A tyrosine on one strand of a DUF2958 domain-containing protein from Xanthomonadaceae offers a binder something to lean on: a flat aromatic ring, in a site that mixes hydrophobic and charged side chains. That protein is our target, and the binder is a helical miniprotein of 63 residues. All structures and binding effects here are computed rather than measured, so they may be mistaken.

The target sequence: MRERLGTGEPANDDVNSIPSQLRARLLDNGTRTANGEDHDPYPVVRLFVADGPASWLLTELDPDDPDLAYGLCDLGLGAPVLDYVRLSDLATVASDHIRCDADFAARQTLSAYLREAREACAIRP

The starting binder: SKKFDVESKEYKNMLRDLAKLFKDDGVPAYILAEALEKLGGTLEEYAAMSKEEKLEFFKKIIN

Structure prediction before any mutation:
């Protein structure tokens, strides 16, 4: 069940501010992966750079290293890819310009987003 | 299919292992998929690079 992230309260400027209920879903997905489950979840979180083209659709946090997220990564260079990204690295590189998108609701699986993004050369949230 | 099956568990595990090797090197993990592809998919080759070599490699990938 999604919480009311968009009820007038802005998302935090820091990647470490992913709402706790979304973080729990990311960890659950990561735990299923760590247990060997073959799954293709809907992205849980969209992060983006406020003044730039970069964005990420995340599905998992690694339960053994919860700073490590996985998803579809788009740096704005025309080559969206599935990759891991450290949340602390994003905070360091992008400073306080990273936003958690309060309006994001995934409409398809991560693999479907990948295929769409490859065709469009960019994530289409 | 492509040179790498980017949706396979094997590929995902390689990216995760690479990201963990990067943890102490200070190199941002968000370009690891491209790094792995450019190195021909070998973690051994990547792990043997110094931090400075990894950074120079990533600069070349981006540019």
């Amino acid at each position: 069940m999604r919480e009311r992230l968009g009820t007038g309260e802005p998302a935090n400027d820091d990647v470490n501010s992913i709402p706790s209920q979304l973080r729990a879903r990311l960890l659950d997905n990561g735990t299923r992966t760590a247990n060997g489950e073959d799954h293709d979840p809907y992205p849980v979180v969209r992060l983006f750079v406020a003044d730039g083209p970069a964005s990420w659709l995340l599905t998992e946090l690694d339960p053994d290293d919860p700073d490590l997220a996985y998803g579809l990564c788009d740096l704005g260079l025309g080559a969206p890819v599935l990759d891991y990204v450290r949340l602390s690295d994003l905070a360091t590189v992008a400073s306080d310009h990273i936003r958690c998108d309060a309006d994001f609701a995934a409409r398809q699986t991560l693999s479907a987003y990948l295929r769409e993004a490859r065709e469009a050369c960019a994530i289409r949230p | 299919s492509k040179k790498f099956d980017v949706e396979s568990k094997e590929y995902k595990n390689m990216l995760r292992d690479l990201a963990k090797l990067f943890k102490d090197d200070g190199v941002p993990a968000y370009i690891l998929a491209e790094a792995l592809e450019k190195l021909g998919g070998t973690l051994e080759e990547y792990a043997a690079m110094s931090k400075e070599e990894k950074l120079e490699f990533f600069k070349k990938i981006i540019n």

The tyrosine is Y84, and K12, L15 and R16 on the binder's first helix rest against it. Binder K12 and K20 also form salt bridges with target E60 and D62, respectively. Each variant is compared with the parent sequence, meaning the best design up to that point.

Would N13D strengthen how the binder grips the target?

Result: Yes, predicted binding improves, and N13D joins the parent sequence. Neither asparagine nor aspartate at this first-helix position keeps steady contact with the target. Nearby, binder K9 trades a hydrogen bond to the backbone of target G36 for packing against it, which does not obviously explain the gain.

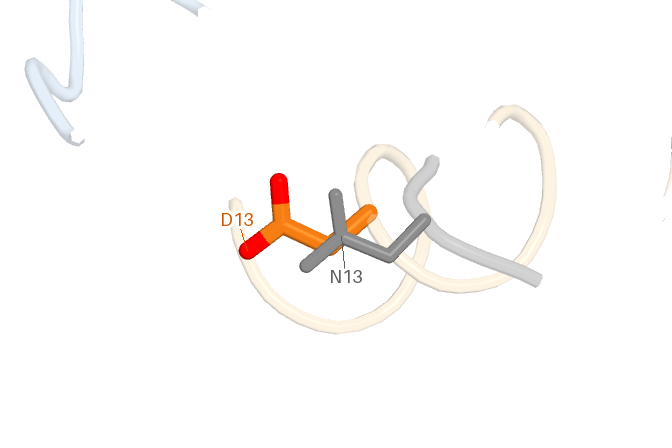
N13D, with the old side chain gray and the new one orange; target residues, blue in these close-ups, are too distant to appear here. Each close-up shows one of several predicted models, with close polar atoms joined by dashes; the text follows the consensus of the predictions, so the two can differ.

Is the variant with A19K and A29R going to bind the target worse?

Result: Yes, it is predicted to bind worse. On the first helix, K19 keeps alanine's contact with target L68, and adds packing against Y84 and a hydrogen bond to its backbone. On the second, R29 loses alanine's light touch on target D83. The binder shifts, and neither substitution can be blamed alone.

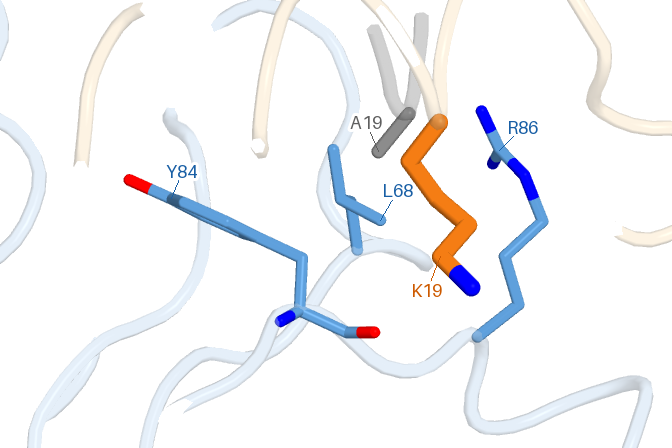
A19K beside target L68, Y84 and R86.

Suppose K12Y were introduced into the binder. What would happen to its binding?

Result: It is expected to weaken greatly. The parent's lysine lies against target Y70 and Y84, hydrogen-bonds to T33 and pairs with E60. With tyrosine, no reliable bound arrangement emerges. A bulky, neutral ring probably cannot replace a slender chain with a positive tip.

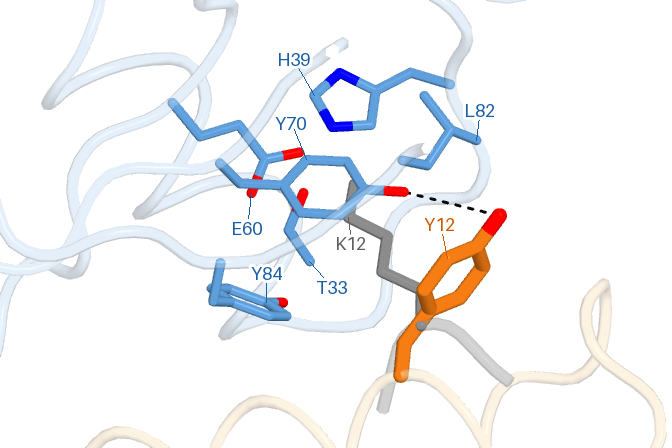
K12Y among target T33, H39, E60, Y70, L82 and Y84.

Is K12Q a neutral change as far as binding goes?

Result: No, it is predicted to be very detrimental. Glutamine is flexible and can donate hydrogen bonds, yet the binder's placement becomes uncertain. This suggests that polarity is not enough, and that the charge facing target E60 matters.

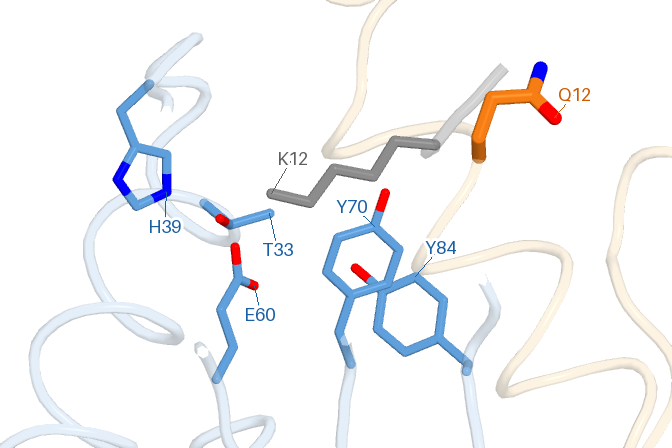
K12Q overlaid on the parent's pose, near target T33, E60, Y70 and Y84.

Would R16I tighten the binder's hold?

Result: No, the modelled hold is far weaker. Binder R16 lies against target Y84, whereas the isoleucine variant finds no convincing position. A short, branched side chain may be unable to cover the ring as a long arginine does.

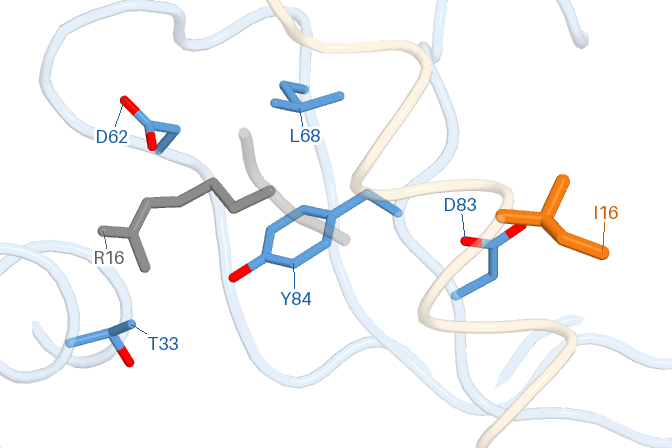
R16I overlaid on the parent's pose, near target D62, L68 and Y84.

Will K12E together with Y30N make binding worse?

Result: Yes, far worse in the prediction. In the parent, binder K12 pairs with target E60, and Y30 on the second helix makes a backbone hydrogen bond to target D83. The variant cannot be placed reliably. Repulsion between the new glutamate and E60 is plausible, though losing the tyrosine may also contribute.

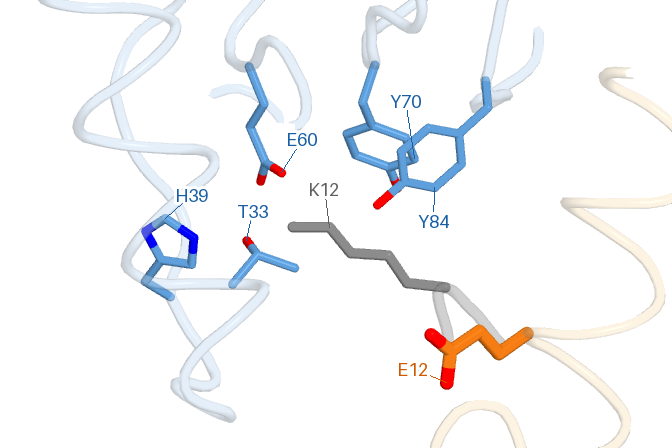
K12E overlaid on the parent's pose, with target T33, E60, Y70 and Y84.

Suppose R16M and K20Y were introduced together. How would binding respond?

Result: It is predicted to fall sharply. These first-helix substitutions remove the arginine against target Y84 and the lysine that touches target L68 and pairs with D62. No dependable complex emerges. Losing positive charge beside an acidic surface could be responsible, but the two effects cannot be separated.

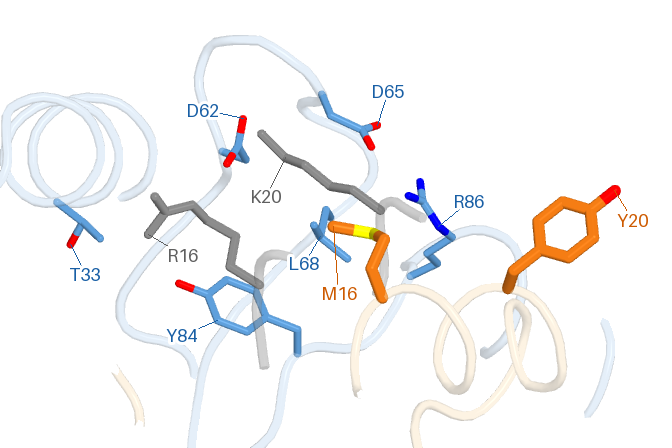
R16M and K20Y overlaid on the parent's pose, near target D62, D65, L68 and Y84.

Is A19P neutral for binding?

Result: No, its computed effect is strongly detrimental. Binder position 19 moves from target L68 to Y84 as the pose changes. Binder K23 picks up L68, but E7, K9 and K12 lose their respective contacts with target L114, D38 and T33. Proline lacks the backbone hydrogen that a helix relies on, so it may distort this one.

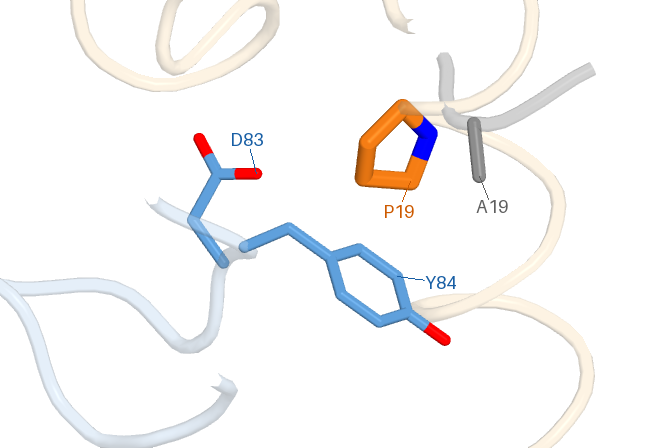
A19P near target D83 and Y84, with the parent overlaid on the new pose.

Would L36F with K59R strengthen the grip?

Result: Yes, the predicted grip is much stronger, and both substitutions enter the parent sequence. Neither position, on the binder's second and fourth helices respectively, holds steady contact with the target before or after. The binder repositions, and its R16 gains packing against target A34. An indirect effect through the binder's own fold is possible, but neither substitution can take the credit alone.

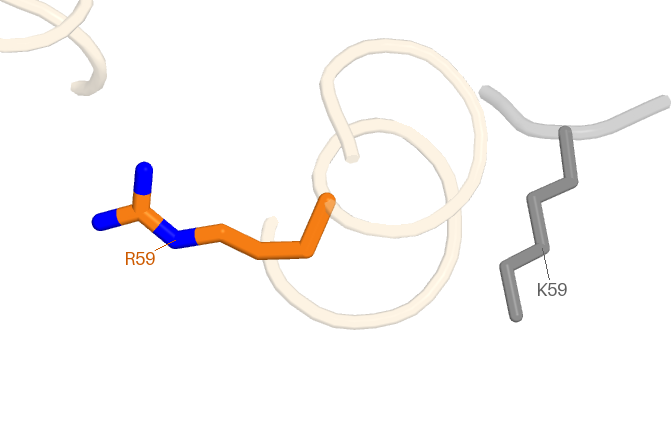
K59R, with the parent overlaid on the new pose and no target residue near enough to draw.

Is the Y30D variant going to bind worse?

Result: Yes, it is expected to bind far worse. Binder Y30 now rests against target V81 and D83, alongside its backbone hydrogen bond to D83. With aspartate, the binding geometry is unresolved. The likely costs are the lost ring and a negative charge beside an acidic residue.

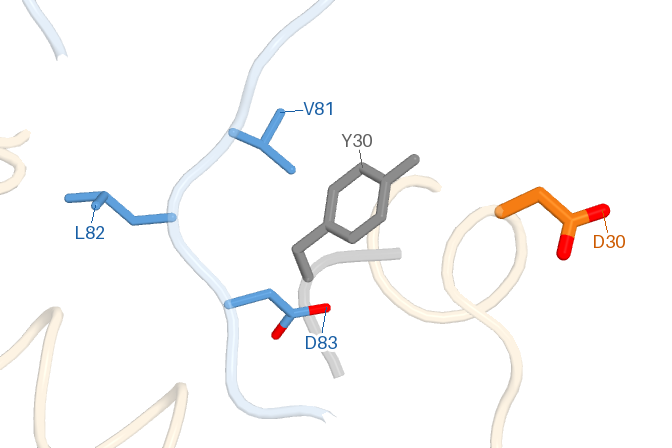
Y30D overlaid on the parent's pose, beside target V81, L82 and D83.

Suppose the binder carried L15F. What would happen?

Result: Binding is predicted to weaken. Phenylalanine still meets target Y84, as leucine does, but the binder moves and its Y30 loses contact with target V81. The larger side chain may fit locally at the expense of the second helix.

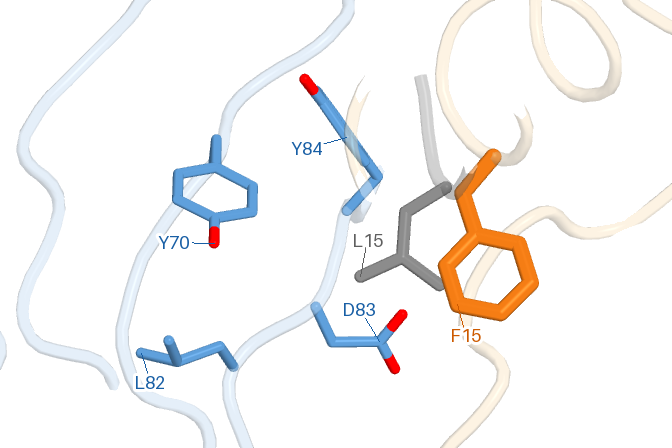
L15F with target Y70, L82, D83 and Y84.

Is combining K12R and A19N a neutral change?

Result: No, modelled binding suffers badly. R12 keeps the contacts with target E60, Y70 and Y84, but hydrogen-bonds to Y84 instead of T33. N19 retains target L68, loses Y84 and adds a backbone hydrogen bond to R86.

As the binder shifts, its I31 meets target C73, L75 and V81, while its K9 leaves target G36 and D38 and its R16 leaves A34. Preserving the salt bridge appears insufficient, although either substitution could be the cause.

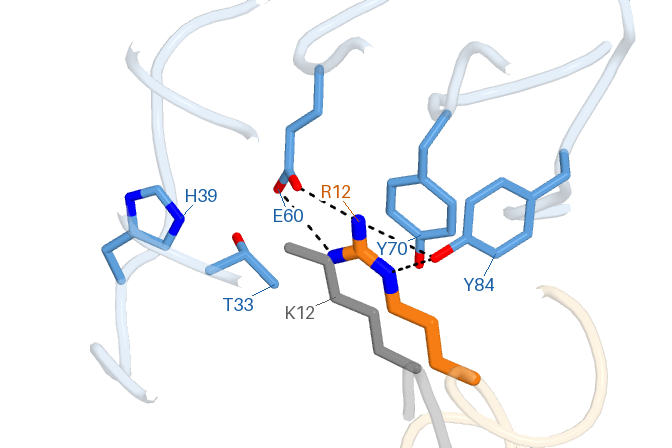
K12R among target T33, H39, E60, Y70 and Y84.

Would K23M give a firmer grip?

Result: No, the predicted grip is much weaker. Binder K23, in a loop, lies against target R86 despite their like charges. Methionine keeps that packing without the repulsion, so the local contacts do not explain the loss. The accompanying shift might: binder I31 gains target L75, but binder K9 and R16 give up their contacts with G36, D38 and A34.

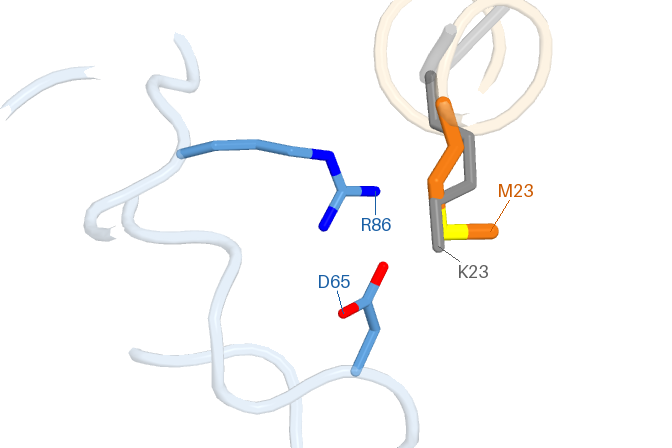
K23M beside target D65 and R86.

Is A29S going to make the binder worse?

Result: Yes, computed binding is far worse. Alanine only grazes target D83, and serine makes no lasting contact. The binder resettles with its I31 against target C73, L75 and V81, while its Y30 stops packing on D83. A hydroxyl here may disturb how the second helix sits.

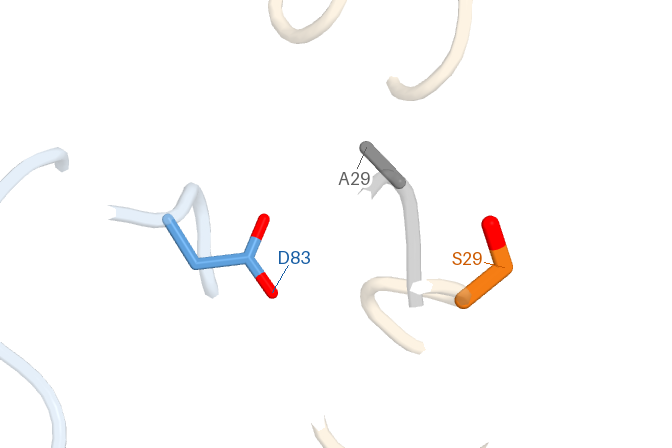
A29S next to target D83.

Suppose K9R were introduced. What would binding do?

Result: Little change is predicted, and the parent stays. On the first helix, lysine rests against target G36 and D38, whereas arginine just brushes G36. Binder R16 gains a hydrogen bond to target Y84 while losing its A34 contact and D62 salt bridge. These exchanges may roughly balance.

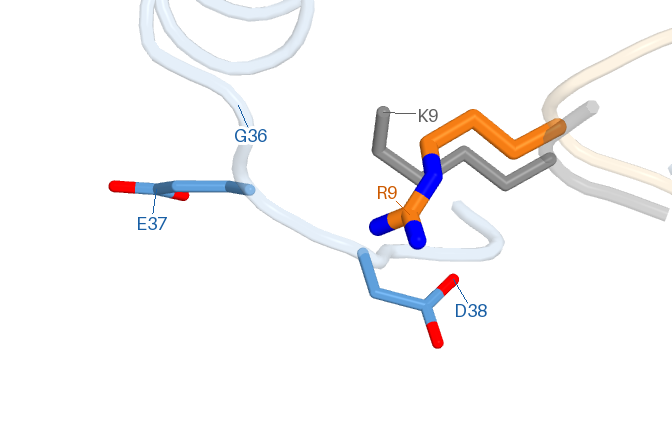
K9R near target G36, E37 and D38.

Is A29G neutral as far as binding goes?

Result: Yes, it is predicted to be about neutral, so alanine stays. Glycine replaces a faint touch on target D83 with a backbone hydrogen bond. That gain may be offset by glycine's weaker tendency to form a helix.

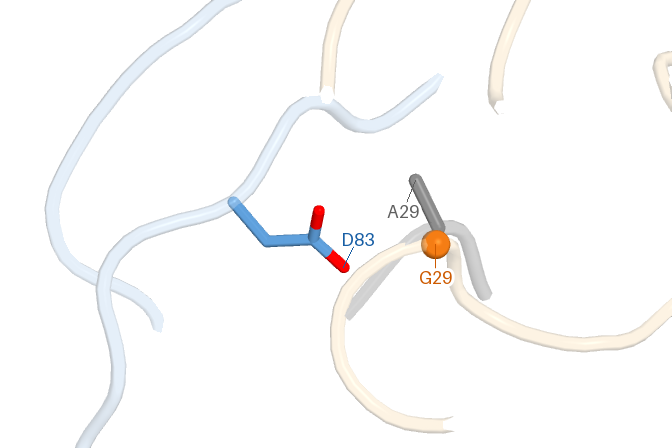
A29G next to target D83.

The best design overall carries N13D, L36F and K59R. Its interface is modelled with confidence, and it is predicted to bind far better than the starting binder.

The final sequence: SKKFDVESKEYKDMLRDLAKLFKDDGVPAYILAEAFEKLGGTLEEYAAMSKEEKLEFFRKIIN

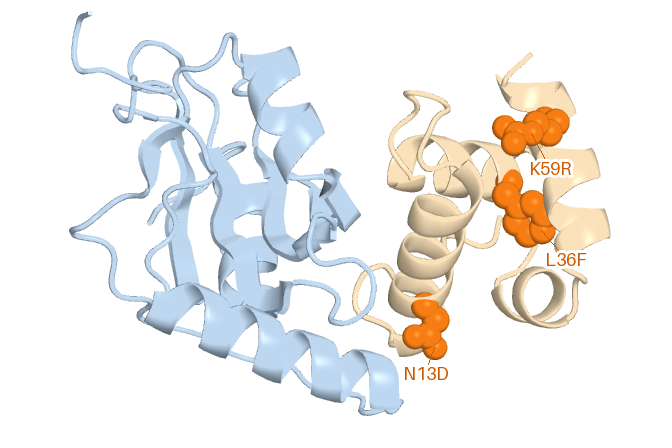
The final complex, with the target pale blue, the binder pale orange and the side chains that differ from the start as orange spheres.

For this target, the predictions favor a helix that gathers K12, L15, R16 and A19 around target Y84. Lysine at binder position 12 has the clearest support, since it combines packing on the tyrosines with polar bonds to target T33 and E60, and every variant replacing it fares far worse. Leucine is preferred to phenylalanine at 15, arginine to isoleucine at 16, and alanine to proline at 19. Binder R16 and K20 both pair with target D62, although K20 is never changed alone.

Around that core, the predictions favor keeping binder Y30 against target V81 and D83, alanine or glycine at 29, and lysine at 23. Position 9 accepts lysine or arginine, while the untested binder E7 meets target L114 and R115. They argue against stripping positive charge from positions 12, 16 and 23, and against aspartate at 30 or serine at 29. They also favor exploring beyond the contact surface, because every substitution carried forward lies at a position with no steady contact with the target.